Changing a minibinder against DnaC

The target is the DNA replication protein DnaC from Calderihabitans maritimus.

Target sequence, possibly a single domain: MVLERRMTAAGIPQEFWDADLERIDPSIEAFIVDKENNRDIPVDLRVFGREYVSKIKELRSRGGGVFVQGKVDCGKTYFACAILKEALGDGWSGAFYTVEQYLDALKTAYEDEQTKIRLRQQREKAQIWVMDDLGAEYLGSDDKWALARLDDFFRWADSQRRLVIVTTNILSKEVLTERYHQRIVSIFKKYINTFINHPTGFRAKQGQTTLNLFLKDANKYP

Starting binder: MSREERERREFERKKGYYVGILREARRRGLLSDLMEYIYFQILDAENAQTLDNYVAMGKRVLRREL

Here is the predicted structure of the unmutated complex.
């Protein structure tokens, strides 16, 4: 009951109230970018999530947002909600928005004093944020306003050392840079960068000349 | 030319070689989601160490998938 109230107050969608780090499908692969060695390291999402939550206080002192990439339906939102739910259970305050919902809430706040007060209180109190589904928001004729609001949010969170879990299905840095300001993309580079892969039974075609060329030693390319 | 110029030209040539292979494979629908992620990491690589590490990762993943 107390946890359900905290999840409601944070805005976690009810379909993810049962999200649980220990219930993450063990067939899901995940990787973290090791920036020191310029490579990816495989990780177990359950272990990563537990460790992330256990070290929130430490992570806030040095900055430690998470930028989660993956294709649609790979489990990004479930993972983000599982982390947020566990953090709420540990006594942290938090907020969940899809990026589109966040922008809509800001528009509503121009006309609704209660929404304005709630958003201000969330900025003051919420220690961990989920900004879900970056790239899916409709920008339309308001694109300059929306980009400025997202720039404001991520720069504020960075300067105030708030933890932000961002999820996106955008894999291309070029697409991110063309859609968002370079400053926002640079902030994401400071986060723990992860990729989540849900195996779907894909099998590479044997004997494909193109794929076989990739396997050859680079010193033998034409 | 300078050492820096030679190293930069070699990087761009090696990157172009692997990007070309993976871009064609992607166009043909031959890449798994994980290999497509690796393709973008290679495409975005700005130095030889990053390029070499993601190419090595791609080879390991592809050998597993075949």
């Amino acid at each position: 009951m107390v946890l359900e109230r905290r999840m409601t107050a944070a805005g976690i969608p009810q379909e993810f109230w049962d999200a649980d780090l220990e219930r993450i499908d063990p067939s899901i692969e995940a990787f973290i970018v090791d920036k020191e060695n310029n490579r990816d390291i495989p990780v177990d999402l359950r272990v990563f999530g537990r460790e992330y939550v256990s070290k929130i206080k430490e992570l806030r002192s040095r900055g430690g947002g998470v930028f989660v990439q993956g294709k649609v339906d790979c489990g990004k939102t479930y993972f983000a909600c599982a982390i947020l739910k566990e953090a709420l259970g540990d006594g942290w305050s938090g907020a969940f928005y899809t990026v589109e919902q966040y922008l809509d809430a800001l528009k509503t706040a121009y006309e609704d004093e209660q929404t304005k007060i709630r958003l201000r209180q969330q900025r003051e109190k919420a220690q961990i944020w989920v900004m879900d589904d970056l790239g899916a928001e409709y920008l339309g004729s308001d694109d300059k306003w929306a980009l400025a609001r997202l720039d404001d949010f991520f720069r504020w969170a960075d300067s105030q050392r708030r933890l932000v879990i961002v999820t996106t299905n955008i894999l291309s840095k070029e697409v991110l840079t063309e859609r968002y300001h370079q400053r926002i993309v640079s902030i994401f580079k400071k986060y723990i960068n992860t990729f989540i892969n849900h195996p779907t039974g894909f099998r590479a075609k044997q004997g494909q000349t193109t794929l076989n060329l990739f396997l050859k030693d680079a010193n033998k390319y034409p | 030319m300078s050492r820096e110029e030679r190293e930069r030209r070699e990087f761009e040539r090696k990157k172009g070689y692997y990007v070309g292979i993976l871009r064609e494979a992607r166009r043909r629908g031959l890449l798994s989601d994980l290999m497509e992620y690796i393709y973008f990491q290679i495409l975005d690589a700005e130095n030889a160490q990053t390029l070499d590490n993601y190419v090595a990762m791609g080879k390991r993943v592809l050998r597993r998938e075949l």

Every structure and binding outcome here is computed, and none has been measured.

The first candidate carries L22W, and its engagement with the target likely fades. In the binder's first helix, L22 rests against target F214, whereas tryptophan finds no steady partner. Binder I21 also loses target T210 and L213, suggesting that the larger ring disturbs nearby packing. The starting binder remains the template, the best design so far, against which each candidate is judged.

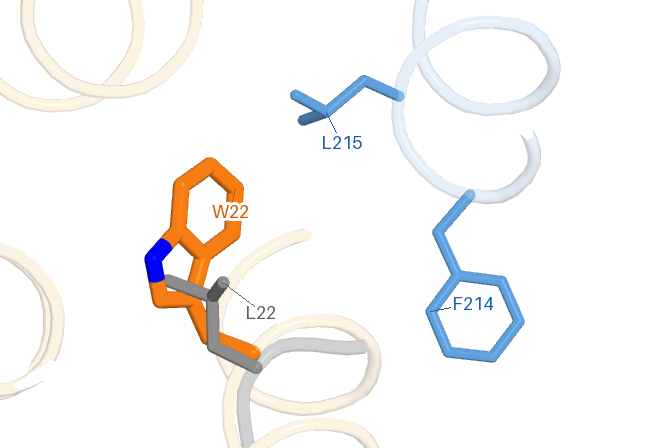
L22W beside target F214 and L215, with the old side chain gray, the new one orange and target residues blue. The close-ups each come from a single predicted structure, whose polar contacts are dashed; some don't hold up in repeat predictions, and the text doesn't count them.

With E24K+R64D, predicted binding gets worse. Binder position 24 loses its packing against target T210, and position 64, in the third helix, loses its salt bridge to target E29. Aspartate cannot form that charge pair, though either change could be responsible.

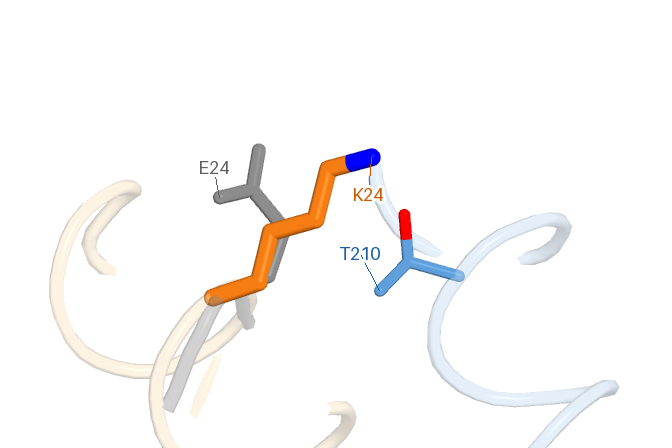
E24K beside target T210.

Predicted affinity for the R64H candidate goes down sharply. Histidine is shorter than arginine and mostly uncharged, so it probably cannot maintain the bridge to target E29. The binder cannot be placed reliably, leaving its new contacts unknown.

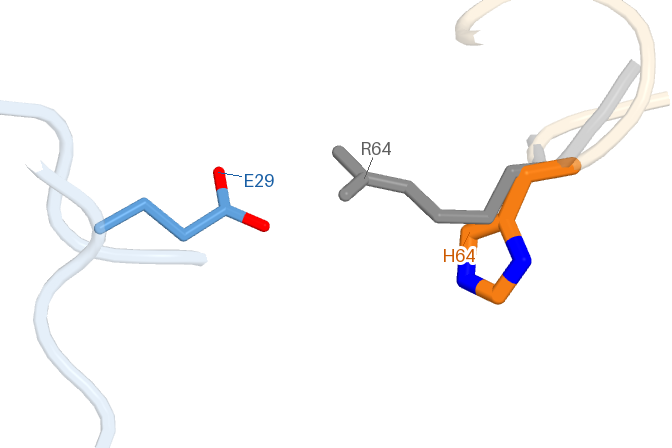
R64H beside target E29.

The R64Y candidate's engagement likely fades badly. Again no dependable binding arrangement emerges. Aspartate, histidine and tyrosine all lack arginine's long, positive side chain, which appears to be what target E29 needs. The template keeps R64.

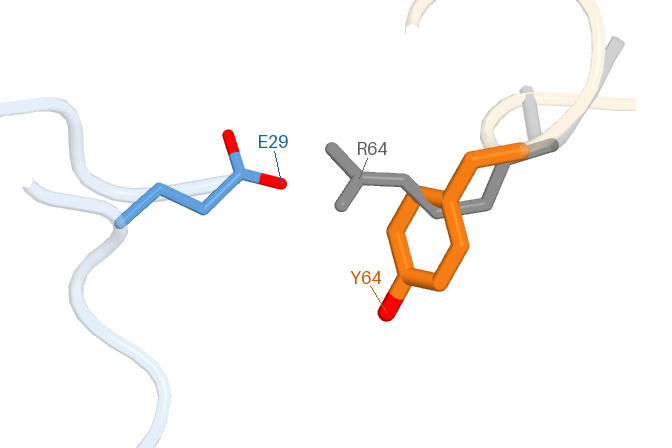
R64Y beside target E29.

When it comes to Q41R, modelled binding gets better. In the second helix, glutamine only grazes target L171, while arginine donates a hydrogen bond to that loop residue's backbone. The extra reach may outweigh contacts lost elsewhere by binder E24, L30 and Q49. This candidate becomes the template.

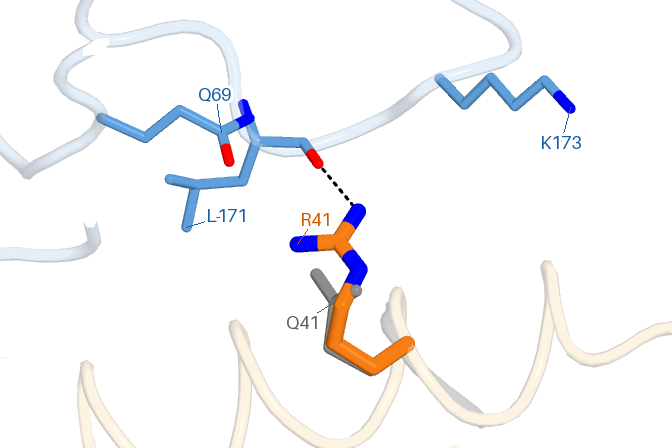
Q41R with target Q69, L171 and K173.

Predicted affinity for Y54V goes down. From the third helix, tyrosine lies against target R39 and D40 and hydrogen bonds to D40. Valine, short and without a hydroxyl, scarcely reaches D40. New packing elsewhere apparently fails to compensate, and Y54 stays.

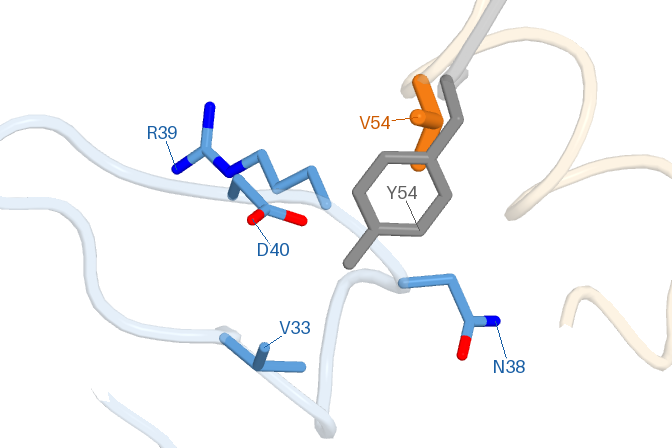
Y54V with target V33, N38, R39 and D40.

The R8Q+M57F candidate's engagement likely intensifies. Binder position 8 has no steady target contact before or after. At position 57, in the third helix, phenylalanine meets target F31 and D40 just as methionine does. A rigid ring may fit better against aromatic F31, but neither change is tested alone. Both enter the template.

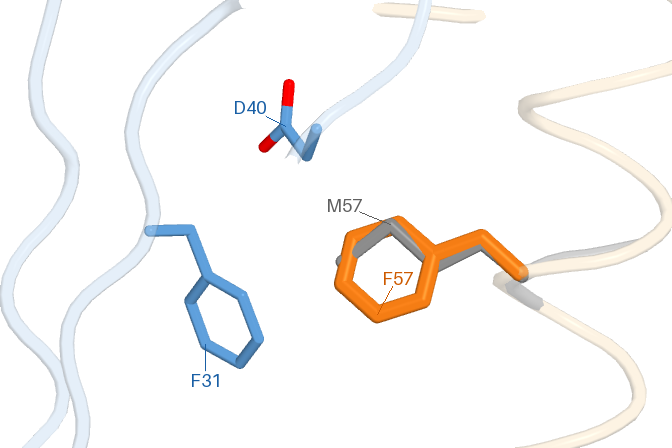
M57F with target F31 and D40.

With L22K+E36R, predicted binding gets much worse. Lysine gives up the hydrophobic contact with target F214. In the second helix, arginine removes the salt bridge to target K71, whose charge it now shares, and only brushes target L171. The binder shifts, and its Y18 also leaves F214. Either change may contribute, and neither is kept.

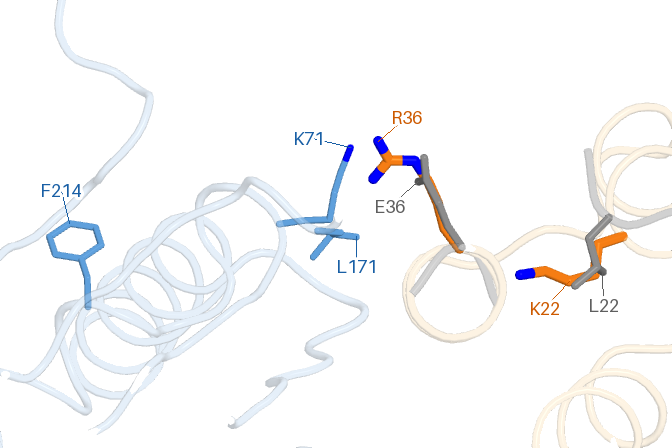
L22K+E36R with target K71, L171 and F214.

Predicted affinity for F40Y goes up. Both rings pack from the second helix onto target loop residues L171 and S172. The hydroxyl may suit this partly polar spot, but the contacts do not explain the gain. Y40 joins the template.

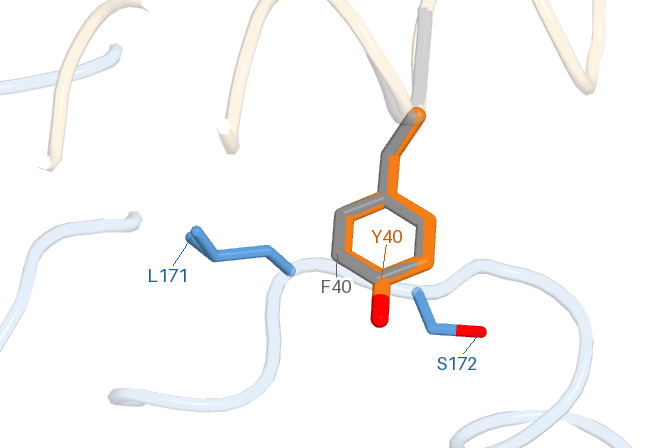
F40Y with target L171 and S172.

The Y37R candidate's engagement likely fades steeply. Tyrosine, in the second helix, packs against target D40 and F195 and hydrogen bonds to D40. Arginine still meets F195, forms a salt bridge with D40 and hydrogen bonds to target Q69. These attractive contacts leave the drop unexplained, although a flexible, charged chain may be costly to bury. Y37 stays.

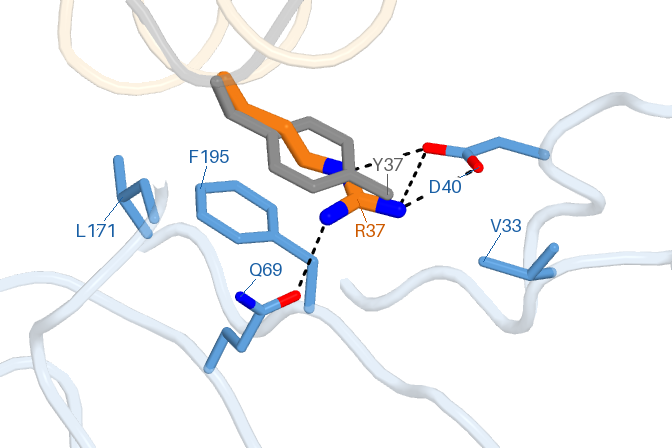
Y37R with target V33, D40, Q69, L171 and F195.

For R28K+Y54E, modelled binding gets far worse. Either side chain at binder position 28 only skims target T210. Glutamate at 54, however, replaces tyrosine's packing and hydrogen bond with a negative charge near target D40. Repulsion is a plausible cause, though this pair does not isolate it.

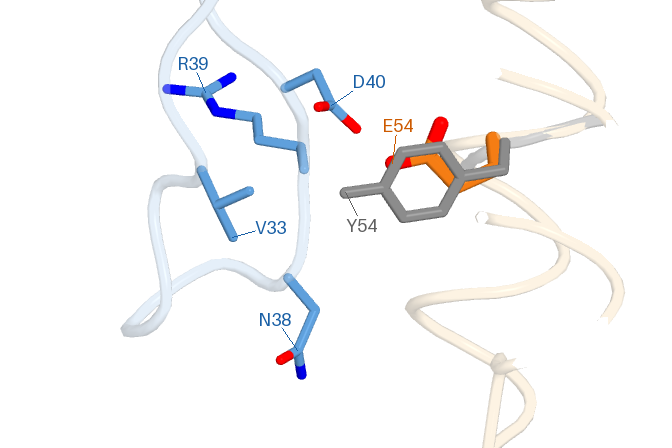
Y54E with target V33, N38, R39 and D40.

Predicted affinity for L66T stays about the same. At the binder's tail, leucine contacts target Q208, and threonine adds target G207 and L211. Elsewhere, binder Y17 gains target D217 while binder I42 loses target F214. Gains and losses may cancel, and the template keeps L66.

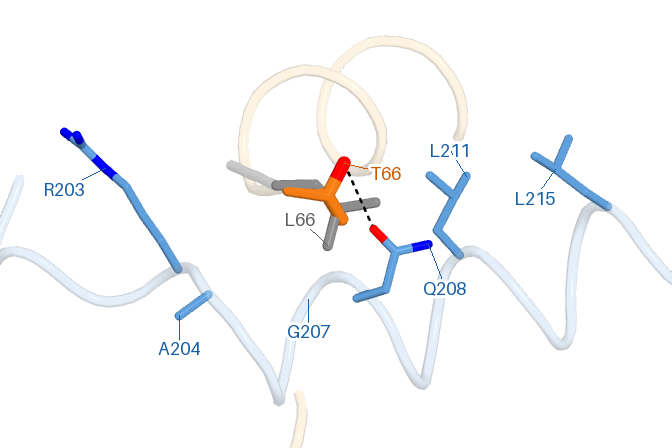
L66T with target residues including G207, Q208 and L211.

The L30E+L34E candidate's engagement likely fades drastically. In the template, loop residue L30 touches target G207, and L34, in the second helix, sits on target strand residues F31 and F195. The candidate has no trustworthy placement, but burying a carboxylate against those aromatic rings would probably be unfavorable.

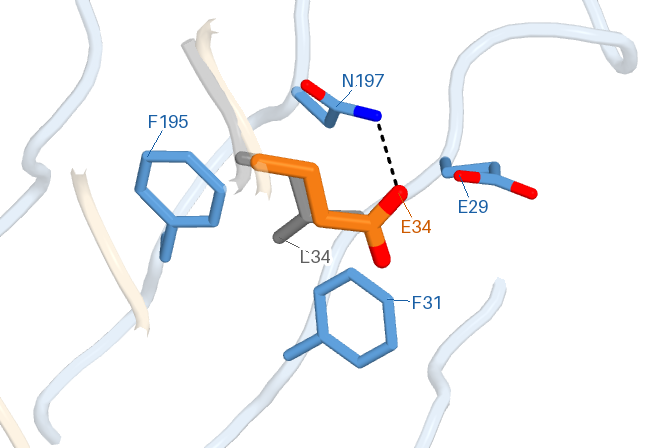
L34E with target E29, F31, F195 and N197.

When it comes to Q49E+E65D, predicted binding stays roughly where it was. Binder position 49 trades a hydrogen bond to target N38 for packing against it, and position 65 remains in only glancing contact around target R203. These ends of the third helix seem tolerant, and the template is unchanged.

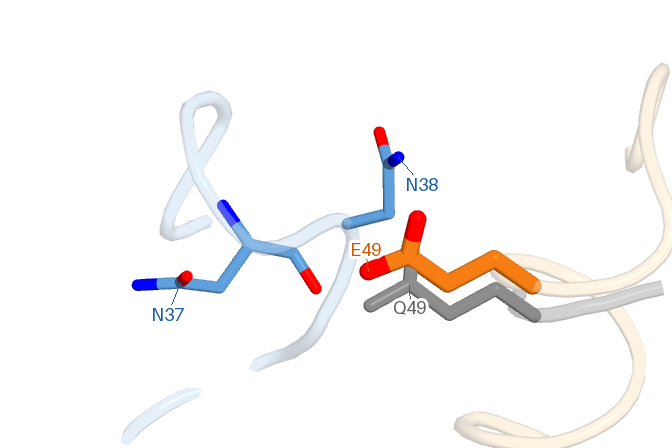
Q49E with target N37 and N38.

Predicted affinity for Y37W+Y40F goes down greatly. Tryptophan retains the hydrogen bond to target D40 and packing on target F195, and also meets target V33 and Q69. Position 40 keeps its partners, so the contacts offer no clear cause. Y40F undoes an earlier gain, and tryptophan's bulk may add strain.

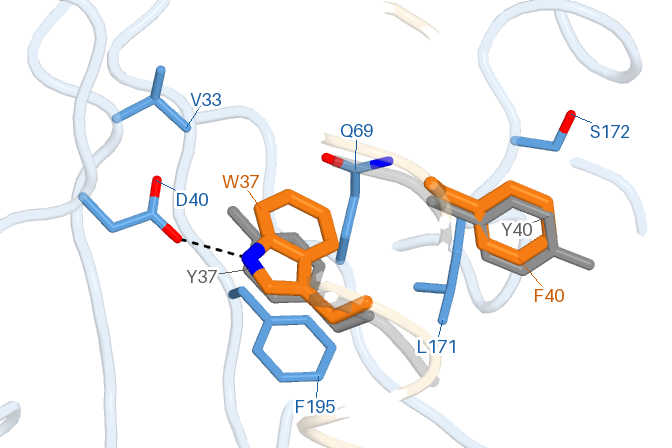
Y37W+Y40F with target V33, D40, Q69, L171, S172 and F195.

The D33N+L34E candidate's engagement likely fades severely. The template's D33 lies against target K71 and its L34 against target F31 and F195, but the candidate cannot be positioned with confidence. Both candidates containing L34E behave this way, which points to the lost leucine without proving it responsible.

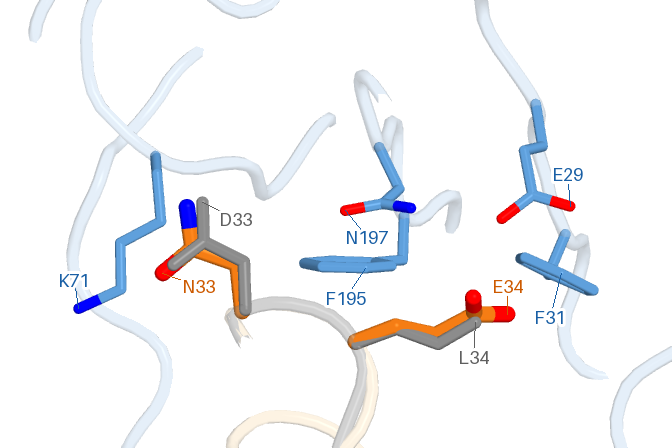
D33N+L34E, laid onto the template's pose, with target E29, F31, K71, F195 and N197.

The best design overall carries R8Q+F40Y+Q41R+M57F and is predicted to bind far better than the starting binder, with a confidently modelled interface.

Final binder: MSREEREQREFERKKGYYVGILREARRRGLLSDLMEYIYYRILDAENAQTLDNYVAFGKRVLRREL

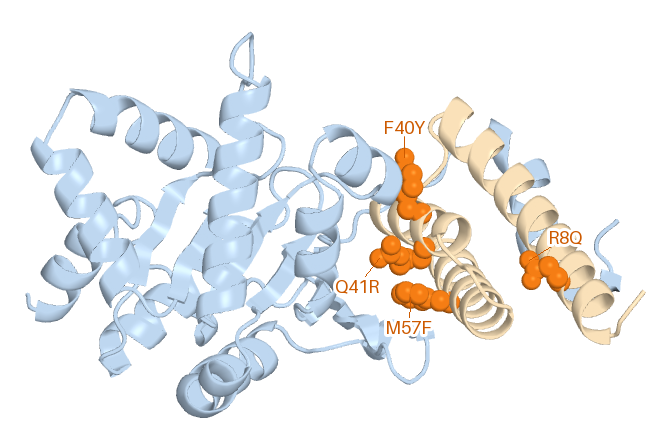
The whole final complex, with the target pale blue, the binder pale orange and side chains that differ from the start as orange spheres.

The predictions favor a binder that covers two hydrophobic areas. Binder Y18, I21, L22, I42 and L62 gather around target F214, while binder L34, Y37 and F57 cover the strand surface at target F31 and F195. Leucine suits binder positions 22 and 34, and tyrosine at 37 and 54 gives target D40 both packing and hydrogen bonds. Complementary charges appear useful too, especially binder R64 opposite target E29, and possibly binder E36 opposite target K71.

They also favor tyrosine at binder position 40 and arginine at 41, although that arginine's hydrogen bond is not evident in the final model. Phenylalanine at 57 is supported only together with R8Q. The changes to avoid, on these predictions, are added charge on the hydrophobic areas, an acid beside target D40, tryptophan at binder position 22, and the tested replacements of binder Y37, Y54 and R64, even those that add contacts.